# Reading a binding site: a small helical binder against an RsmD family methyltransferase

The target is an RsmD family RNA methyltransferase from Bdellovibrionota, possibly one domain of the full protein. Enzymes of this family methylate a guanine in bacterial 16S ribosomal RNA. The binder is a minibinder of 63 residues.

Target sequence: MSIKILGGIARGYPLATPKADSTRPTSVLIKRKLFDWRQHMDEYIFVDLCAGSGAMGYEALSRGSQKVFVNDSMRGAFLTLKDNKANLEKAFKFEPDMITVTNLDAKNWVQKELQYQLPETENVILFFDPPYENHALYFDVLKILKEMNFQGEVWVESDRLKGPKIDLVTGAFQSVIKKVEQGDHFVVVGKLV

Starting binder sequence: MVDLSLLSPEELEALRRVLERYPPGQRTAGWKPRIRAVREYRRRYGVPPSQDFQRAVRQTLRQ

Predicted complex (target, then binder):
């Protein structure tokens, strides 16, 4: 089964998915709700920090983002991200500098790569959907972003069953712009500072 | 090759301003000027520019 890009110039294009058991896809319905609300990505840099197939990052690319970062700590997902990058570039003529693929731990990415690549963060959207059971990773990354004075939007995905509860996730934000919910899944969108 | 006939008068003016800001010999990393051009367009005209404009900016800054 493939995950398809929902809108933009690559609408309908199937993304390869990793075969690894530890990879979880973002709900198609959650993705649709988020990008129906935020349809034009042309002024934003998008960071897909635990990207898997890149469903969120490549969606932003298709909807006009001129720069996306797609990262995953799992090697199988990293290889899938590279395959999807190559295929999208061939099919839709995206320039190679529009997509950066990395294979870093999420904390290391925000501590090291973010400062290096993005000294100004006001037009950055960072999407973060780590494994639900790893509550420490959720709040460690959010704390690091706050300490770095990250000025962009942060989109945090979790669920009501295994992940940090919506009130705890919401409590990490200085201001909330949007909450999207579908079934047991939710995304909180806002500013951490 | 981008067909400039597809650009609106507003988009042509915005492209001209991109060339004024990034003359030959002063161009840098390609994606940052592209994002700046889109943000300035939205600020000036209140609407997003077309995909043809964004492609034109990319090609203009690549040379």
């Amino acid at each position: 089964m493939s995950i398809k890009i929902l809108g933009g110039i690559a609408r309908g294009y199937p993304l390869a998915t990793p075969k690894a058991d530890s990879t979880r896809p973002t709900s198609v319905l959650i993705k649709r709700k988020l990008f129906d609300w935020r349809q034009h990505m042309d002024e934003y840099i998008f960071v897909d920090l635990c990207a898997g197939s890149g469903a969120m990052g490549y969606e932003a690319l298709s909807r006009g983002s001129q720069k996306v970062f797609v990262n995953d700590s799992m090697r199988g997902a990293f290889l899938t991200l590279k395959d999807n990058k190559a295929n999208l570039e061939k099919a839709f003529k995206f320039e190679p500098d529009m997509i950066t693929v990395t294979n870093l731990d999420a904390k290391n990415w925000v501590q090291k790569e973010l400062q290096y690549q993005l000294p100004e963060t006001e037009n950055v959207i960072l999407f973060f959907d780590p494994p639900y059971e790893n509550h420490a990773l959720y709040f460690d990354v959010l704390k690091i972003l706050k300490e770095m004075n990250f000025q962009g939007e942060v989109w945090v995905e979790s669920d009501r069953l295994k992940g940090p509860k919506i009130d705890l996730v919401t409590g990490a934000f200085q201001s909330v712009i949007k909450k999207v919910e579908q079934g047991d899944h939710f995304v909180v969108v806002g500013k951490l500072v | 090759m981008v067909d400039l006939s597809l650009l609106s008068p507003e988009e042509l003016e915005a492209l001209r301003r991109v060339l004024e800001r990034y003359p030959p010999g002063q161009r840098t990393a390609g994606w940052k000027p592209r994002i700046r051009a889109v943000r300035e367009y939205r600020r000036r005209y209140g609407v997003p520019p077309s995909q043809d404009f964004q492609r034109a900016v990319r090609q203009t800054l690549r040379q």

The site poses a mixed chemical problem. The target offers a hydrophobic patch around Ile45, Phe69 and Leu118, but acidic residues surround it: Asp42, Glu43, Glu95, Asp97 and Glu122. Polar Gln66 and Asn123 lie among them. A binder must cover the greasy surface, answer the negative charge, and avoid burying polar groups without partners. The starting design approaches with helices 2 and 3. Its Trp31 lies over the hydrophobic patch, and several arginines face the acids.

The structures and the outcomes here are all computed: each effect comes from comparing a model's predictions for two complexes, not from an experiment. Each trial changes the running best, which at first is the starting design.

## 1. R58Q

Basically, R58Q is predicted to push binding nowhere. The running best stays as it is. Binder Arg58, on helix 3, packs against target Glu95 and Met98. Gln58 gives up Met98 but stays against Glu95 and forms a hydrogen bond with it. Glutamine is shorter and uncharged, yet still polar, so the new hydrogen bond may offset the lost packing.

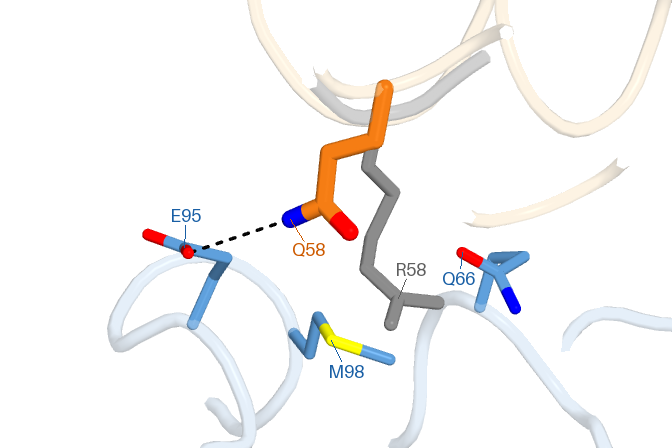
Close-up of R58Q with the old side chain in gray, the new one in orange, and target residues Gln66, Glu95 and Met98 in blue. Only one of the repeated predictions is pictured each time, with dashes for its possible hydrogen bonds; only those that persist from model to model count as bonds in the text.

## 2. R34Q, I35E and R39I

Where R34Q, I35E and R39I are made together, this binder's predicted affinity slips. None is kept. All three positions are on helix 2. In the running best, binder Arg34 hydrogen-bonds to both the side chain and the backbone of target Gln66 and forms a salt bridge with Asp97. Ile35 packs on Ile45 and Gln66, while Arg39 packs on Glu43 and Asn123 and pairs with Glu122. The model places none of the three replacements reliably. The set removes two positive charges and adds a negative one beside an acidic surface, a plausible reason for the loss, though the trial cannot say which mutation matters most.

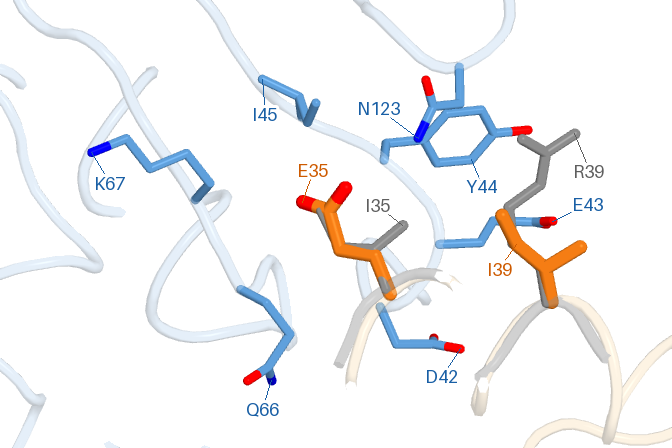
Close-up of I35E and R39I, laid onto the earlier design's pose, with target residues Asp42, Glu43, Tyr44, Ile45, Gln66, Lys67 and Asn123.

## 3. Q51M

The complex formed by the target and the binder bearing Q51M is likely no different from the running best, which remains in place. Binder Gln51, on helix 3, packs on target Ile9. Met51 settles into no lasting contact, even though methionine is the more hydrophobic residue. Elsewhere, binder Arg34 loses its hydrogen bond to the backbone of Gln66, and Val38 loses its packing on Glu43. These losses would suggest a weaker complex, so the contacts do not explain the even result.

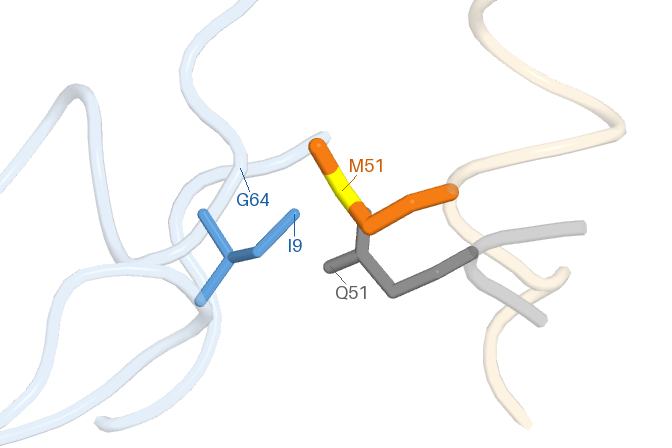
Close-up of Q51M with target residues Ile9 and Gly64.

## 4. R42K

With R42K, the affinity of the binder for the target is predicted to stay where it was, and the mutation is not carried forward. Binder Arg42, on helix 2, forms salt bridges with target Asp42 and Glu43 and packs on Glu43. Lys42 keeps the packing and the salt bridge to Glu43 but not the one to Asp42. Binder Gln54 now hydrogen-bonds to that aspartate. Lysine preserves the positive charge, which may be why little changes.

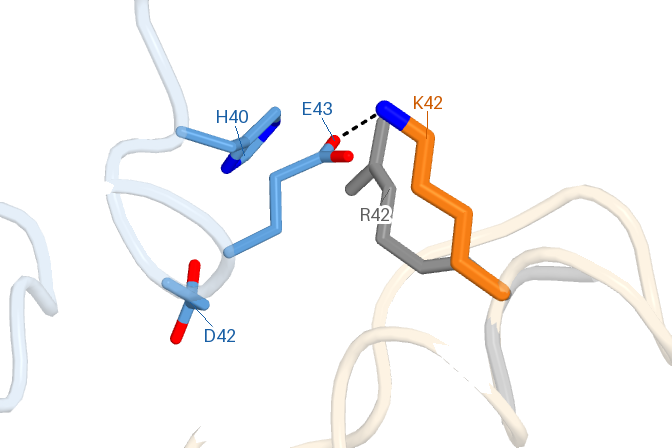
Close-up of R42K with target residues His40, Asp42 and Glu43.

## 5. R34H, R39K and P48R

Basically, R34H, R39K and P48R together are predicted to push binding nowhere, and the running best stands. His34 retains a hydrogen bond and packing with target Gln66, but loses Arg34's salt bridge to Asp97 and its bond to the Gln66 backbone. Lys39 still packs on Glu43 and Asn123, trading the salt bridge to Glu122 for a hydrogen bond to Asn123. Pro48, in a loop, makes only marginal contact with Asp42, whereas Arg48 forms a salt bridge with it and packs on His40. Around them, binder Trp31 gains packing on Gln66, Ile35 loses it, and Val38 leaves Glu43. The new charge at position 48 may compensate for losses elsewhere, but the three effects cannot be separated.

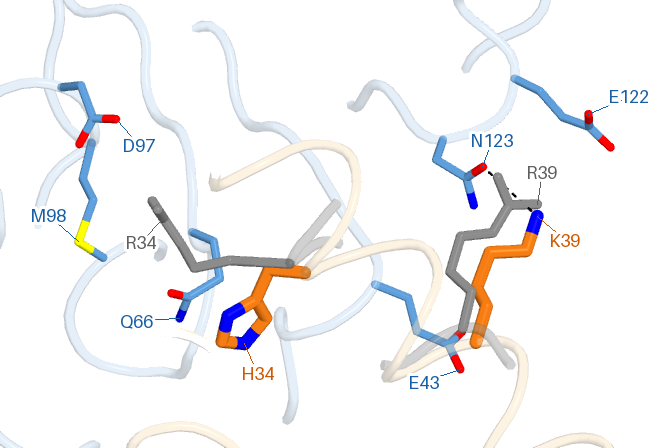
Close-up of R39K and R34H with target residues Glu43, Gln66, Asp97, Met98, Glu122 and Asn123.

## 6. R58A

Where R58A is made, this binder's affinity is preserved, according to the prediction. The mutation is not adopted. Arg58 packs on target Glu95 and Met98, while the small Ala58 only grazes Glu95. Removing most of the side chain costs nothing visible, which suggests, in line with R58Q, that this position contributes little in this design.

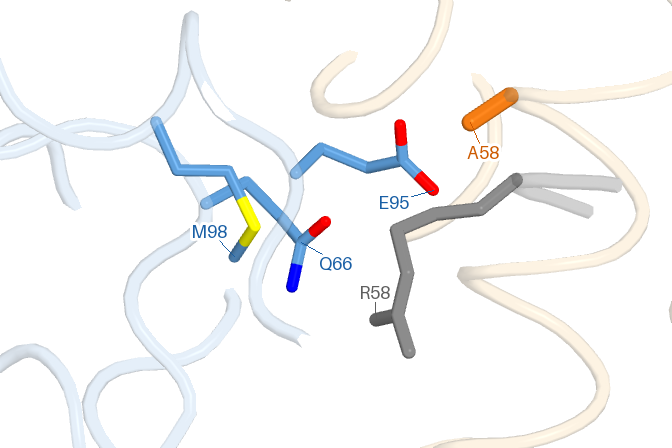
Close-up of R58A with target residues Gln66, Glu95 and Met98.

## 7. R34F

The complex formed by the target and the binder bearing R34F is likely looser than with the running best, so Arg34 stays. This arginine hydrogen-bonds to the side chain and backbone of target Gln66, packs on it, and forms a salt bridge with Asp97. The model finds no dependable position for Phe34. Phenylalanine is large enough to pack, but its side chain has neither a charge for Asp97 nor a hydrogen bond for Gln66, a likely reason for the drop.

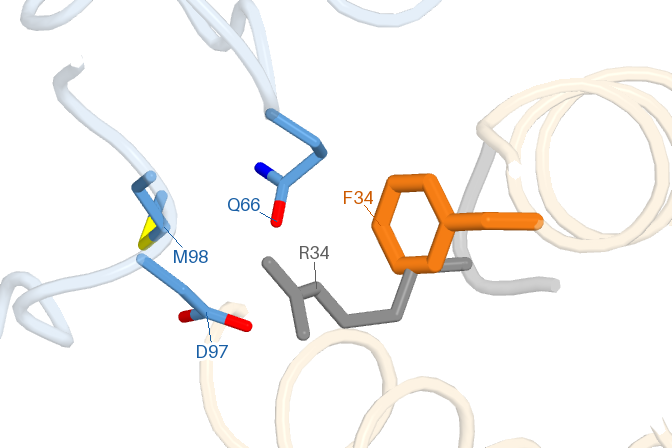
Close-up of R34F with target residues Gln66, Asp97 and Met98.

## 8. R39H, Q54E and R58K

With R39H, Q54E and R58K together, the affinity of the binder for the target is predicted to fall, and none is retained. Arg39 packs on target Glu43 and Asn123 and pairs with Glu122. Gln54, on helix 3, hydrogen-bonds to Gln66, and Arg58 packs on Glu95 and Met98. All three new side chains are placed with too little certainty to interpret. Glu54 brings negative charge to an already acidic site, which may contribute, but the blame cannot be assigned to one mutation.

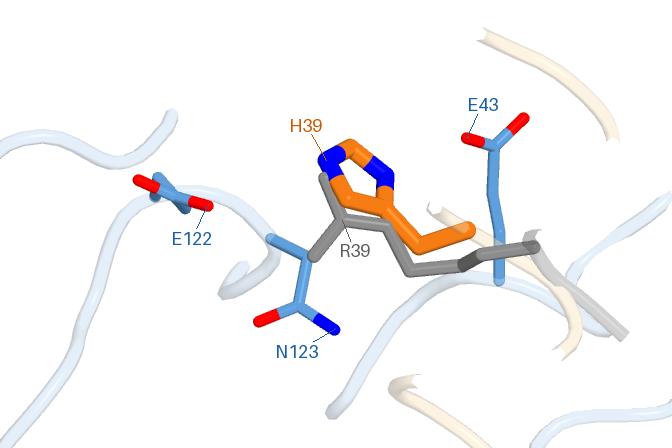
Close-up of R39H with target residues Glu43, Glu122 and Asn123.

## 9. K32R, Q54K and R58Q

Basically, K32R, Q54K and R58Q together are predicted to push binding upward. All three are carried forward into a new running best. Lys32, on helix 2, has only slight contact with target Gln117 and Pro119, whereas Arg32 hydrogen-bonds to the backbone of Gln117. Gln54 exchanges its hydrogen bond to Gln66 for Lys54's salt bridge with Asp42. Gln58 again hydrogen-bonds to Glu95 and packs on it. Since R58Q alone makes no difference in the first trial, the gain more plausibly involves the added polar and charged contacts at 32 and 54, but those two are not tested apart.

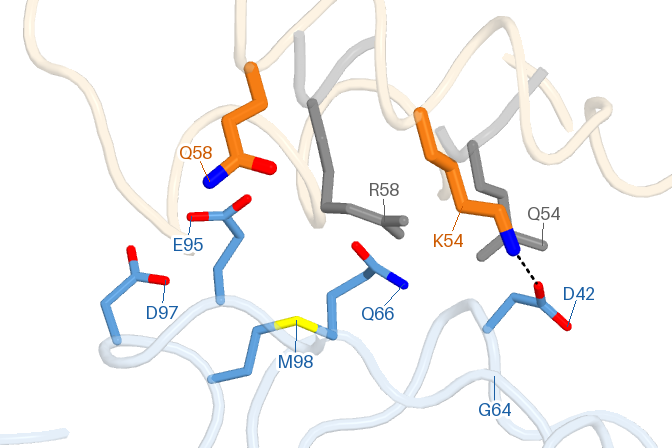
Close-up of Q54K and R58Q with target residues Asp42, Gly64, Gln66, Glu95, Asp97 and Met98.

## 10. I35V

Where I35V is made, this binder's predicted affinity climbs, and Val35 joins the running best. Ile35 and Val35 pack on the same target residues, Ile45 and Gln66. The differences lie nearby: binder Val38 gains packing on Gln66, and Pro48 gains packing on Asp42. Valine is slightly smaller, which may let its neighbours settle closer to the target.

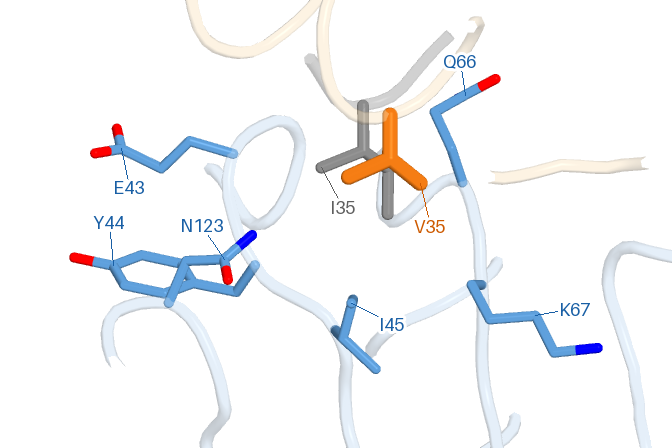
Close-up of I35V with target residues Glu43, Tyr44, Ile45, Gln66, Lys67 and Asn123.

## 11. R34S

The complex formed by the target and the binder bearing R34S is likely far looser than with the running best, so the mutation is dropped. Arg34 still has its hydrogen bonds to Gln66 and its salt bridge to Asp97 at this stage. Ser34 has no clear modelled position. Serine is polar, but it is short and uncharged, and probably cannot replace both interactions.

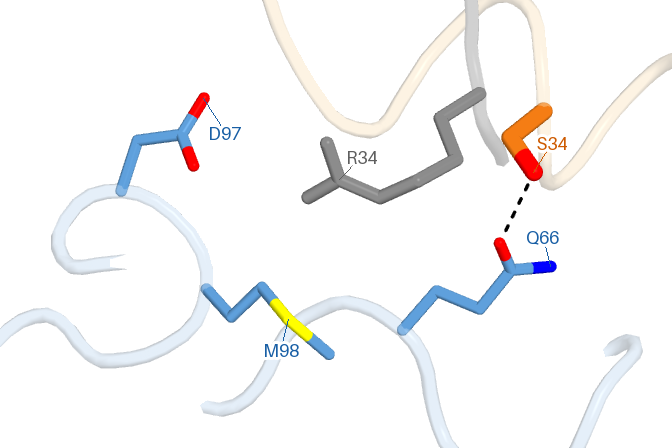
Close-up of R34S with target residues Gln66, Asp97 and Met98.

## 12. W31Q

With W31Q, the affinity of the binder for the target is predicted to fall by a large margin, and Trp31 remains. This helix 2 residue packs on target Ile45, Lys67, Phe69 and Asp97, and its backbone hydrogen-bonds to Asp97. Gln31 cannot be placed with confidence. Glutamine lacks tryptophan's broad aromatic surface, so it likely leaves the hydrophobic patch poorly covered.

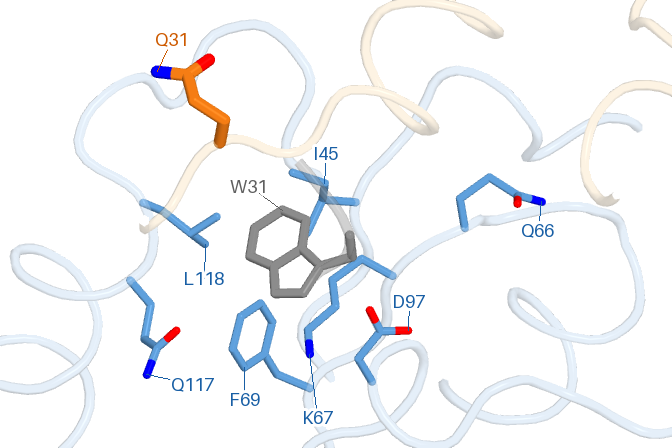
Close-up of W31Q, laid onto the earlier design's pose, with target residues Ile45, Gln66, Lys67, Phe69, Asp97, Gln117 and Leu118.

## 13. R62K

Basically, R62K is predicted to push binding nowhere, and the running best is unchanged. Both Arg62 and Lys62, on helix 3, form a salt bridge with target Glu95. The shared positive charge is probably what counts in this comparison.

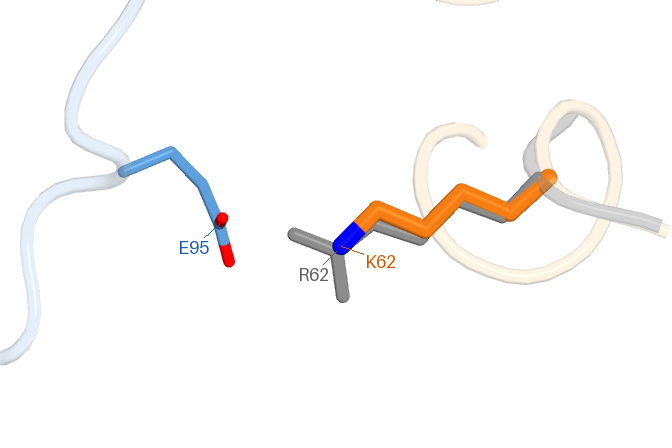
Close-up of R62K with target residue Glu95.

## 14. R34Y

Where R34Y is made, this binder's predicted affinity slips badly, and Arg34 is kept. Tyr34 packs on target Gln66 but has neither the hydrogen bonds to it nor the salt bridge to Asp97. The whole binding pose also shifts. Trp31 gains packing on Gln66 and Leu118 but loses its backbone hydrogen bond to Asp97; Val35 leaves Gln66, and Val38 moves from Asp42 to Glu43. An uncharged aromatic ring appears unable to do arginine's work here.

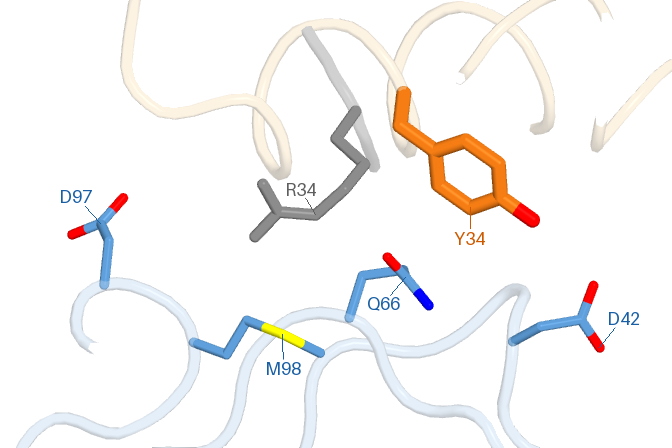
Close-up of R34Y with target residues Asp42, Gln66, Asp97 and Met98.

## 15. R39L

The complex formed by the target and the binder bearing R39L is likely far looser than with the running best, and Arg39 stays. Leu39 keeps packing on target Glu43 but loses Asn123 and the salt bridge to Glu122. Binder Pro48 also loses its packing on His40. Leucine has no charge to offer the acids, a likely part of the cost.

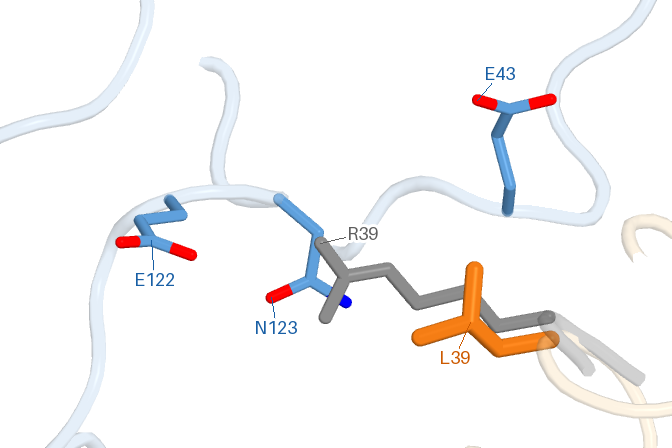
Close-up of R39L with target residues Glu43, Glu122 and Asn123.

## 16. W31Y, R39L and P48A

With W31Y, R39L and P48A together, the affinity of the binder for the target is predicted to fall steeply, and none is adopted. Trp31 covers Ile45, Lys67, Phe69 and Asp97; Arg39 engages Glu43, Asn123 and Glu122; Pro48 packs on His40 and Asp42. None of the replacements has a trustworthy position. R39L alone is already predicted to be very costly, so it may account for much of the fall. What W31Y and P48A add remains unknown.

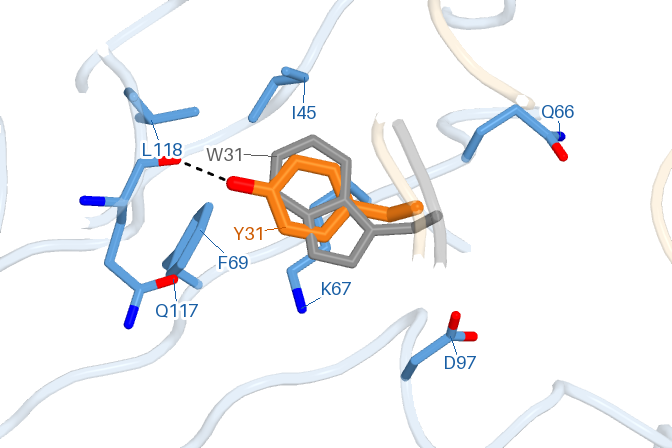
Close-up of W31Y with target residues Ile45, Gln66, Lys67, Phe69, Asp97, Gln117 and Leu118.

## 17. R42I

Basically, R42I is predicted to push binding upward, and Ile42 enters the running best. Arg42 packs on target Glu43 and forms a salt bridge with it. Ile42 gives up that salt bridge and packs on both Asp42 and Glu43. A hydrophobic residue beside two acids is not an obvious improvement, and the contacts alone do not explain it.

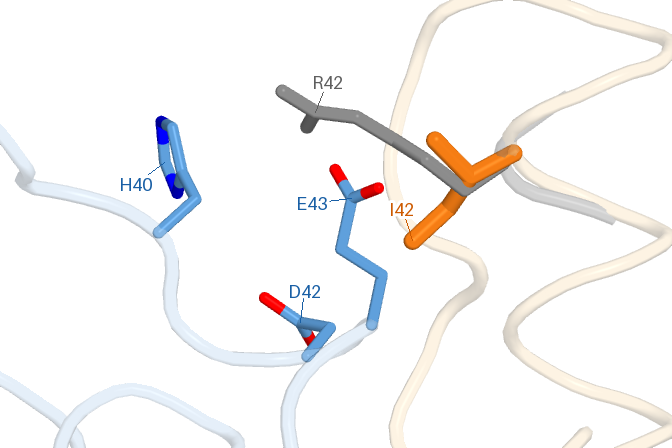
Close-up of R42I with target residues His40, Asp42 and Glu43.

## The final design

The last running best is the overall best. It carries K32R, I35V, R42I, Q54K and R58Q, and is predicted to bind far better than the starting design, with a confidently modelled interface.

Final binder sequence: MVDLSLLSPEELEALRRVLERYPPGQRTAGWRPRVRAVREYIRRYGVPPSQDFKRAVQQTLRQ

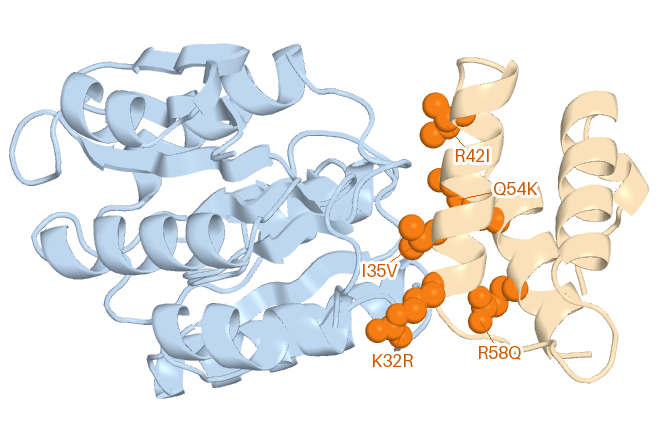
The whole final complex, with the target in pale blue, the binder in pale orange, and the side chains that differ from the start as orange spheres.

## What this target wants from a binder

The predictions favor a helix 2 built around Trp31, Arg34 and Arg39. Position 31 needs a broad aromatic surface over target Ile45 and Phe69; glutamine fails there, and tyrosine is tested only in company. Position 34 needs a long, positively charged side chain that can reach both Gln66 and Asp97. Phenylalanine, serine and tyrosine each fall short alone, while histidine holds even only alongside other changes. Position 39 favors arginine near Glu43, Asn123 and Glu122. Lysine is tolerated within a combination, but leucine alone is costly.

Around this core, a compact hydrophobic residue suits position 35, with valine ahead of isoleucine. Arg32 and Lys54 look useful for reaching the Gln117 backbone and Asp42, though their shares of the gain are unresolved. Position 62 accepts either arginine or lysine opposite Glu95, and position 58 tolerates glutamine or alanine.

The predictions advise against removing the charge at 34 or 39, and against shrinking Trp31 to glutamine. Added negative charge near these acids is also suspect, though it appears only in combinations. Yet position 42 warns against a simple charge rule: there, isoleucine is predicted to do better than arginine, so each position beside an acid deserves its own test.